# Nanobody swaps against a Microviridae nonstructural protein

The target is a nonstructural protein from unclassified Microviridae, or possibly one domain of it.

Target sequence: MKFLYSVKDSKAGCFVSFVVGDSDSVIQRGFISSMLGDSDLSNFPQDFDLYCLGSVNPITGFLEPLITPRLICSGFDAKSLALNLVSSAAASGLHQAGGVSSTPEEGV

Starting nanobody, numbered sequentially along the chain: QVQLVESGGGLVQAGGSLRLSCAASGFTSPILNWYWYRQAPGKEREWVAAIFVFSGSTEYADSVKGRFTISRDNAKNTVYLQMNSLKPEDTAVYYCYVFSSGGYWGQGTQVTVSA

Predicted complex (target, then binder):
């Protein structure tokens, strides 16, 4: 089962940036990382929130909307978390912007 | 099986241009951040550029700003690095790194810039 995620722009009154995924935490991490660039999202994080809108069945193509969009992460919280990650990386002196973690093993 | 394949590296004279590609395949989760890193002989791997999917924004290391451009093609699940005005100091192995369900590295492509 997959889910439809989107960012709501409260000033424009609309949803933007639609993504299909299967993990709230993975999608949230991507939203947090996007706060590191220079954009309307990163400059006005209070205006943008990440939601789950419903389910997508990858076998049948059936869409099932949530009765109410479910908040995953506020833009304000995402910006705060992103800034904490940058501050920690800068203090360690090990890695540049964009972050580097352990490399996953490639399949054999 | 998850794969990242870099291509487009090679030998070029200073002032020249190259375009690197990184094609992703086998990912079941969306790729939300794309990065280029590079490593010169005897040096630590350094970040070069990033593109963030939710904002569409790009960021660059100071050493490459104005010369390099990161872009992506969603339909091909591919990120590019357009490198212009190349300098001998840009000589390195260039690595693609992506964030999806976790962090994944490509195998790298060699870029050599001759004086």

All structures and binding outcomes here come from computer modelling, not from measurement.

## F52T

Binder F52, in CDR2, rests against S33 and S34 on a target helix. Against the target, F52T makes for a worse predicted binder, so the starting design remains the template. The mutant cannot be placed with confidence. Threonine is probably too short to cover the surface that the ring covers.

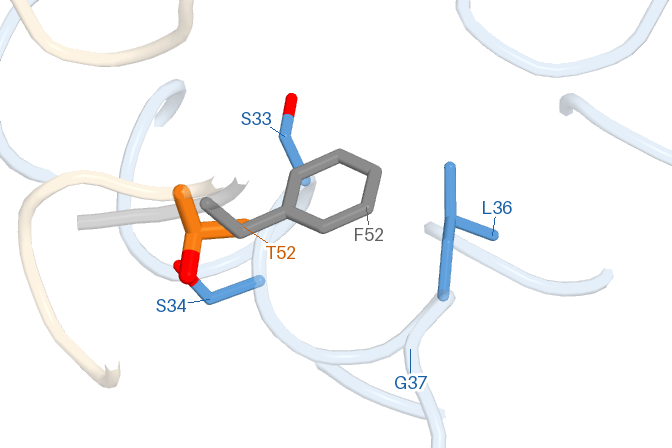
F52T laid onto the template's pose near target S33, S34, L36 and G37, with the old side chain gray, the new one orange and target residues blue. Here and below, any dashes link polar atoms that lie close in one sampled model; the description keeps to bonds found in a majority of the models.

## E59R

Binder E59, also in CDR2, lies against G37 in a target loop. E59R improves predicted affinity and becomes the template. Arginine packs against target L36 and hydrogen-bonds to its backbone, while binder F99 picks up target V26. The longer side chain likely helps by reaching the leucine.

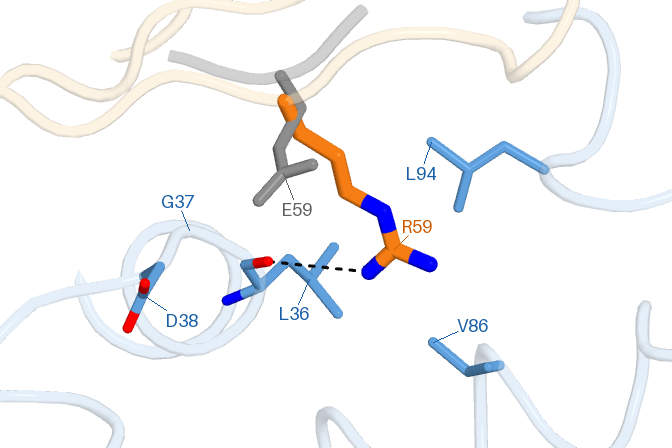
E59R with target L36, G37 and D38.

## F52Y

In this template, binder F52 touches target S33, S34, L36 and G37. With F52Y, predicted binding improves greatly, and the swap is kept.

Tyrosine holds the first three contacts as the pose shifts. Binder S55 now packs against target S34, S57 hydrogen-bonds to the L36 backbone, and R59 meets G37. The gain may come from a better seating of CDR2 as a whole, since the added hydroxyl shows no hydrogen bond in this model.

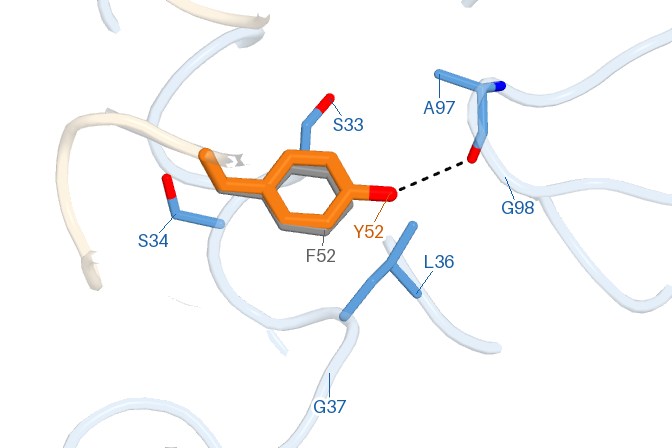
F52Y with target S33, S34, L36 and G37.

## Y52R

Binder Y52 sits over target S33, S34 and L36. Predicted affinity drops sharply with Y52R, and tyrosine stays. No reliable pose emerges. A flexible, charged chain is presumably a poor substitute for a flat ring here.

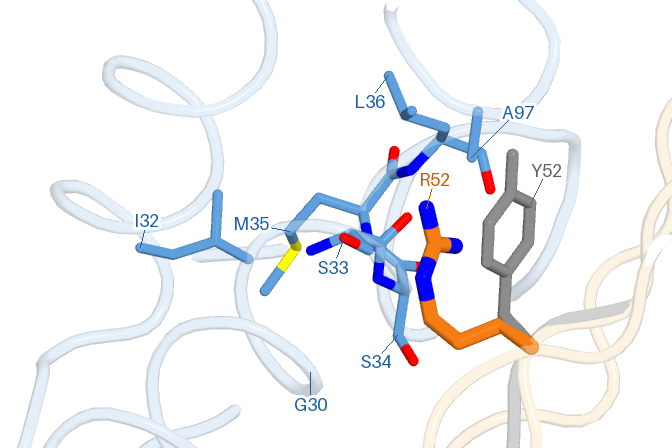
Y52R laid onto the template's pose near target S33, S34 and L36.

## N33P

Binder N33, in CDR1, hydrogen-bonds to target S33. N33P is predicted to weaken binding greatly and is dropped. The model finds no dependable arrangement for the complex. Proline cannot make the asparagine's hydrogen bond and also constrains the backbone, and either could be responsible.

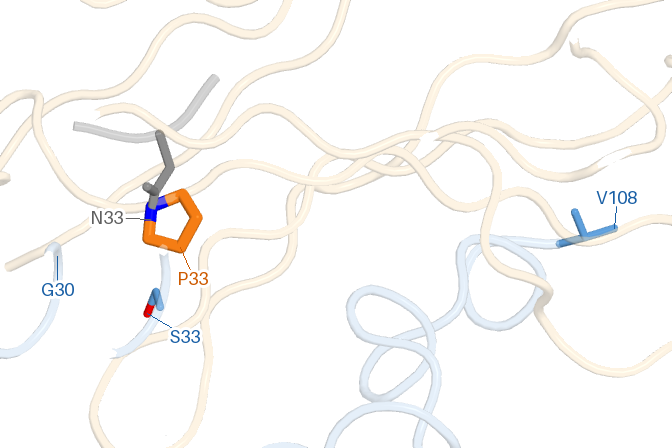
N33P with target G30 and S33.

## F54Y

Binder F54, in CDR2, fills a largely hydrophobic pocket of target V7, V19, I27, G30, F31 and L50, with backbone hydrogen bonds to S17 and S34. The predicted effect of F54Y is strongly unfavorable, so the template stands. The mutant's pose is uncertain, but the pocket probably has neither room nor a polar partner for a hydroxyl.

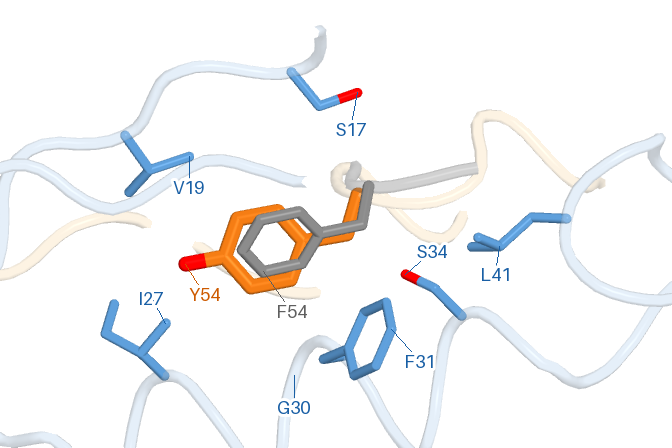
F54Y laid onto the template's pose near target V19, I27, G30 and F31.

## G103Y

Binder G103, in CDR3, has no consistent contact with the target. G103Y makes for a better predicted binder and is carried forward. The ring reaches target G107, near the C-terminus. Added surface may help, though one contact with a probably mobile tail is a thin explanation.

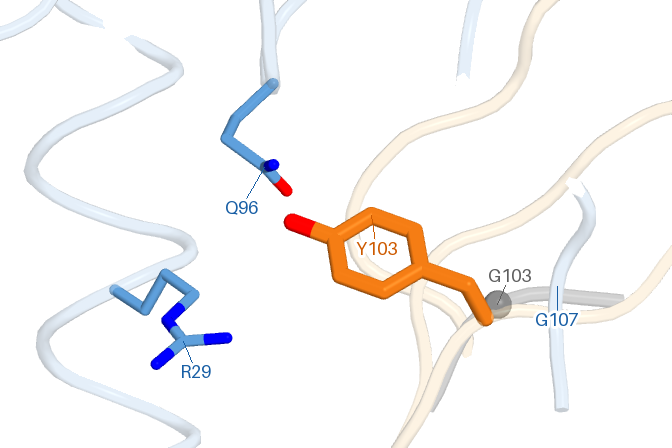
G103Y with target R29, Q96 and G107.

## Y52F

Y52F removes the hydroxyl from the binder ring that covers target S33, S34 and L36. It weakens predicted affinity by a large margin, and the template keeps Y52.

Phenylalanine retains those contacts and adds target G37, and binder S101 reaches target V26. However, binder S55 loses its packing on target S34, and S57 loses its hydrogen bond to L36. Both arrived with F52Y, which suggests that tyrosine positions its CDR2 neighbors.

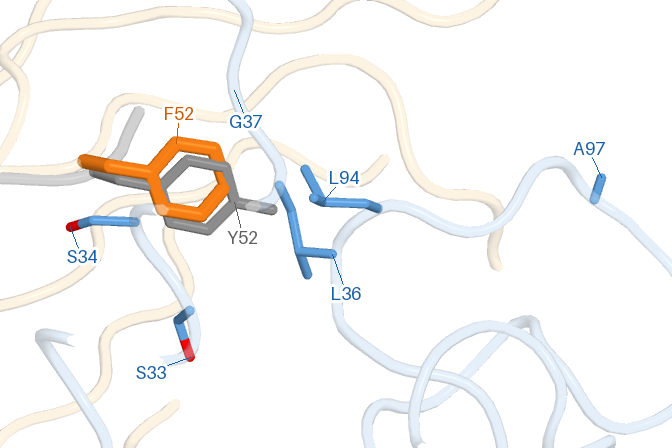
Y52F with target S33, S34, L36 and G37.

## Y52R with Y103 present

Arginine replaces binder Y52 over target S33, S34 and L36, now in the template carrying G103Y. Predicted binding deteriorates steeply, and the swap is discarded. Again there is no trustworthy pose, so the CDR3 tyrosine apparently cannot compensate for losing this ring.

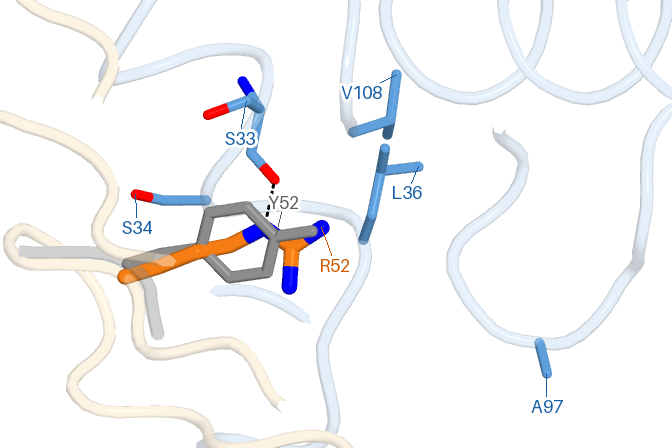
Y52R with target S33, S34 and L36.

## F54L

Binder F54 occupies the target pocket lined by V7, V19, I27, G30, F31 and L50. Predicted affinity is about the same with F54L, and the template is unchanged.

In a shifted pose, leucine keeps target V19, G30, F31 and the backbone bond to S17, but gives up the other contacts. Binder Y52 gains target G37, while binder P30 loses V19, W47 loses G98, and S57 loses its bond to L36. The contacts do not explain why so many losses cost so little. Taken with F54Y, the result suggests that being nonpolar matters more here than being aromatic.

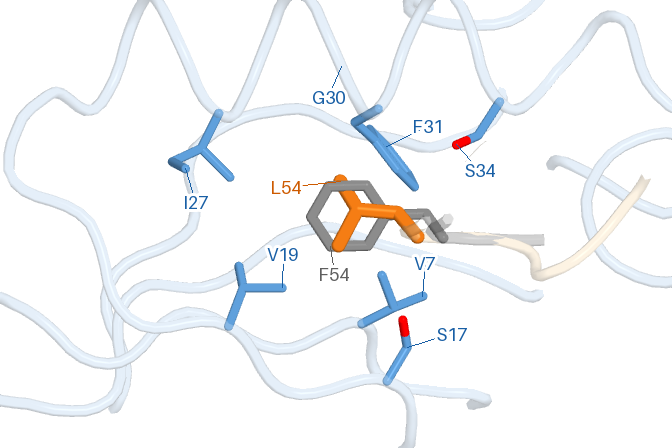
F54L with target S17, V19, G30 and F31.

## S57H

Binder S57, in CDR2, hydrogen-bonds to the backbone of target L36 and touches G37. S57H is expected to weaken binding substantially and is not kept. Histidine contacts target G37 and S39, but the hydrogen bond disappears and binder Y52 comes off L36. The bulkier ring probably keeps CDR2 from settling against this loop.

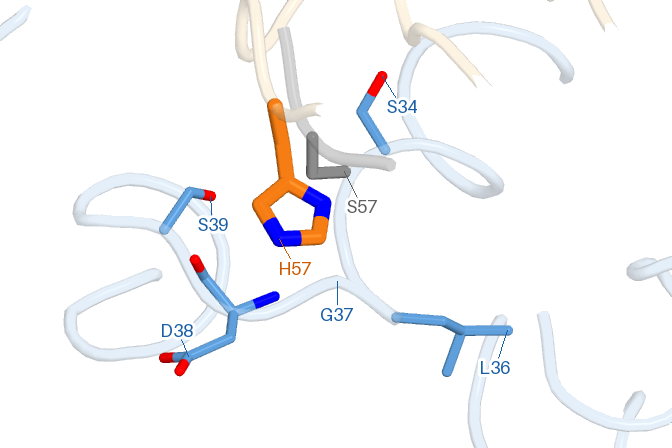
S57H with target L36, G37 and S39.

## R59M

Binder R59 lies along target L36 and G37 and, in this template, hydrogen-bonds to the G98 backbone. The prediction for R59M is neutral, and arginine stays. Methionine preserves both packing contacts without the bond, implying that the charge and hydrogen bond are dispensable.

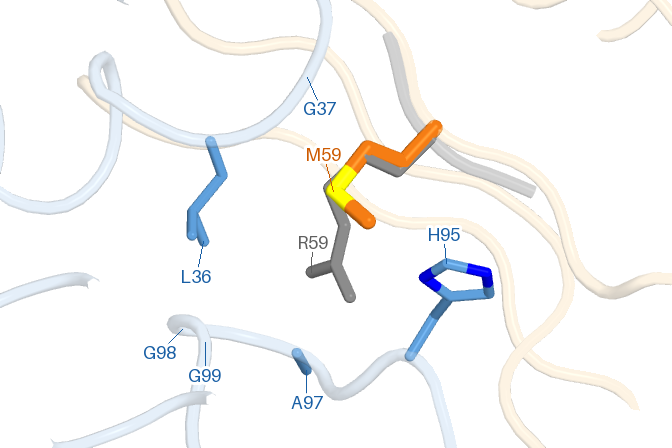
R59M with target L36, G37 and G98.

## R59K

R59K keeps the positive charge on the binder side chain that meets target L36, G37 and G98. It makes for a worse predicted binder and is set aside.

Lysine only grazes target L36. Binder S55 loses its packing on target S34 and S57 its bond to L36, although Y52 gains G37 and S101 gains V26. As with methionine, the outcome seems to follow how well the side chain covers L36.

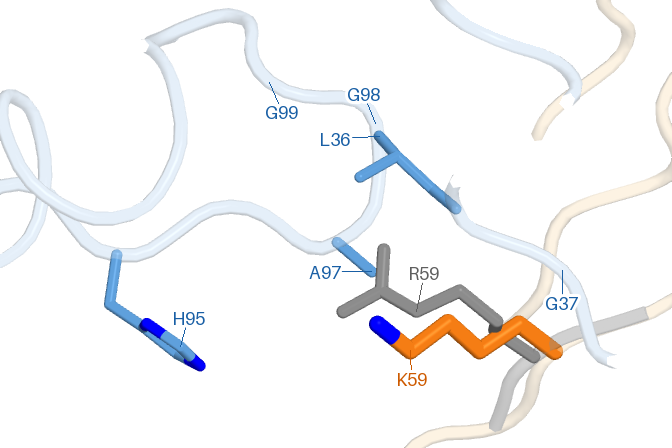
R59K with target L36, G37 and G98.

## P30G

Binder P30, in CDR1, sits against target strand residues V19, V20 and G21. P30G improves predicted affinity and joins the template.

The glycine forms a backbone-to-backbone hydrogen bond with target V20. Binder T28 trades its backbone bond to target K2 for a side-chain bond, S29 also bonds to K2, and L32 reaches V19. Unlike proline, glycine has an amide hydrogen and considerable backbone freedom, which likely lets CDR1 pair with the strand.

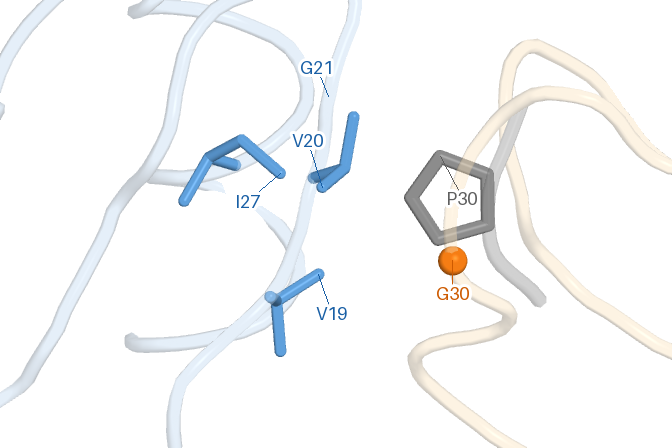
P30G with target V19, V20 and G21.

## Y52R with G30 present

In the P30G template, binder Y52 covers target S33, S34 and L36 and also hydrogen-bonds to the G98 backbone. With Y52R, predicted binding falls far below the template's, so tyrosine remains.

This mutant does have a pose, a shifted one in which arginine bonds to the target S33 backbone and touches L36. Binder F54 and S55 lose their backbone bonds to target S34, and S57 leaves G37. Once more, position 52 appears to govern how the surrounding loop sits.

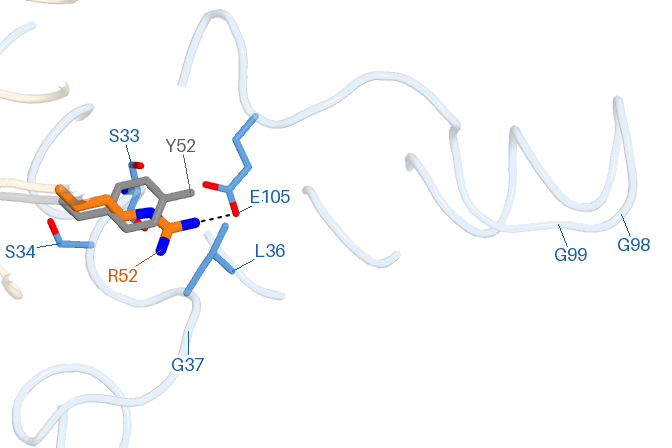
Y52R with target S33, S34, L36 and G98.

## Y35W

Binder Y35, at the end of CDR1, touches G99 in the target's tail. Predicted affinity holds roughly level with Y35W, which is not adopted. Tryptophan contacts target P104 and E106 instead, and binder Y97 also meets P104. The tail may simply rearrange around either ring.

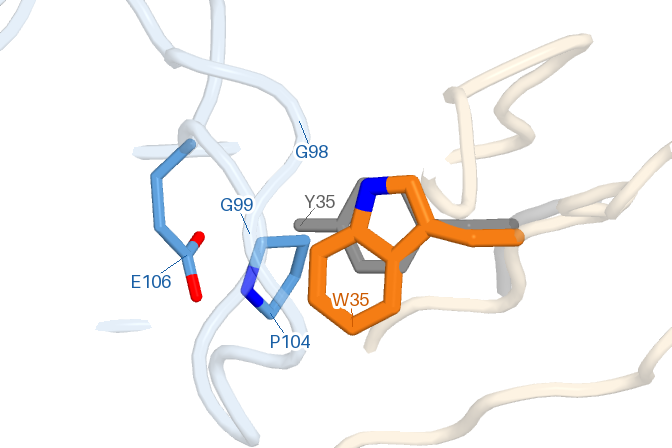
Y35W with target G99, P104 and E106.

## S29T

Binder S29, in CDR1, hydrogen-bonds to target K2 and D22. S29T leaves predicted binding essentially as it is, and serine is retained. Threonine exchanges those bonds for packing against target K2, V20 and G21, while binder W105 gains target P104. The new packing plausibly offsets the lost bonds.

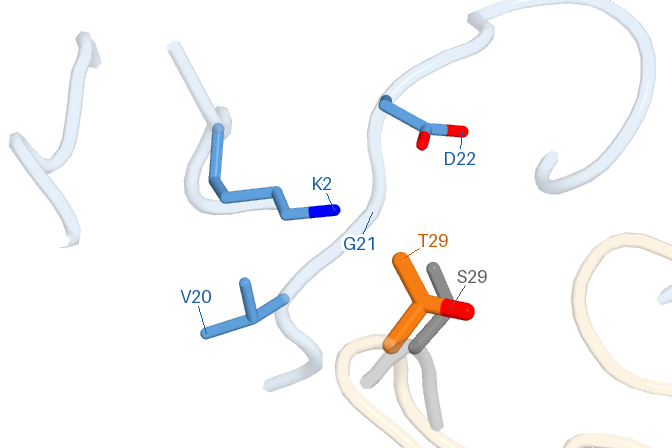
S29T with target K2, V20, G21 and D22.

## F99I

Binder F99, in CDR3, rests on target helix residues V26 and R29. The predicted effect of F99I is unfavorable, and the template keeps phenylalanine. Isoleucine makes no lasting contact. Binder Y52 also loses its bond to target G98, and S55 its backbone bond to S34. The shorter, branched side chain probably cannot span the gap to the helix.

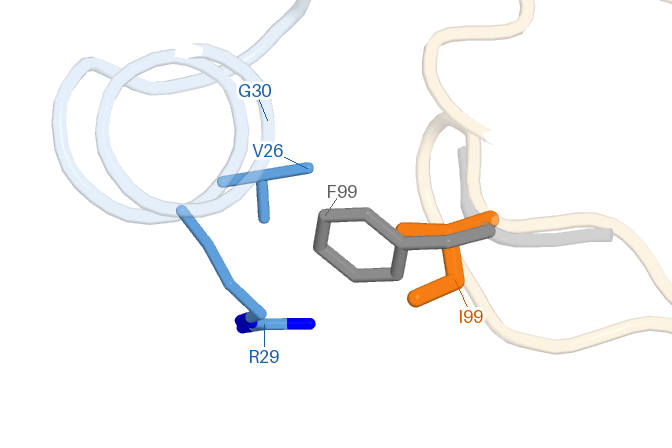
F99I with target V26, R29 and G30.

## R59L

In the current template, binder R59 packs along target L36 and G37. R59L makes for an essentially unchanged predicted binder, so arginine stays. Leucine keeps both contacts, supporting the inference that packing matters more here than charge.

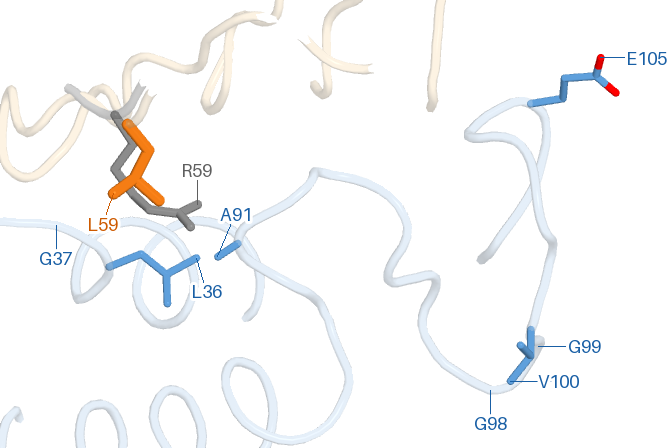
R59L with target L36, G37 and G98.

## What this target wants

The best design carries P30G+F52Y+E59R+G103Y. It has a confidently modelled interface and is predicted to bind far better than the starting nanobody.

Final sequence: QVQLVESGGGLVQAGGSLRLSCAASGFTSGILNWYWYRQAPGKEREWVAAIYVFSGSTRYADSVKGRFTISRDNAKNTVYLQMNSLKPEDTAVYYCYVFSSGYYWGQGTQVTVSA

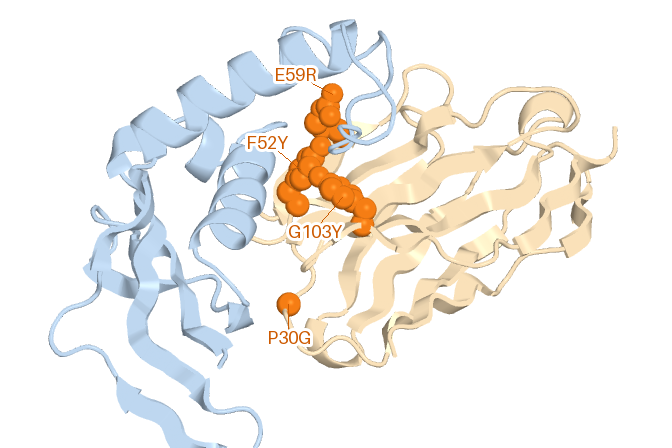
The whole final complex, with the target pale blue, the binder pale orange and the side chains that differ from the start as orange spheres.

The predictions put CDR2 at the center of the interface. They favor tyrosine at binder position 52, over target S33, S34 and L36, and a nonpolar phenylalanine or leucine at 54, in the pocket around target V19 and F31. Along the target's L36–G37 loop, they favor a small hydrogen-bonding serine at binder 57 and a side chain that packs well at 59, where arginine, methionine and leucine all serve.

In CDR1, the models prefer glycine at binder 30 for backbone pairing with target V20, and asparagine at 33 to bond with target S33. Position 29 accepts serine or threonine, and 35 accepts tyrosine or tryptophan. In CDR3, they favor phenylalanine at 99 against target V26 and R29. Tyrosine at 103 is also favored, although its tail contact does not persist in the final model.

Among the binder residues tried, the predictions argue against threonine, arginine or phenylalanine at 52, tyrosine at 54, histidine at 57, glutamate or lysine at 59, proline at 30 or 33, and isoleucine at 99.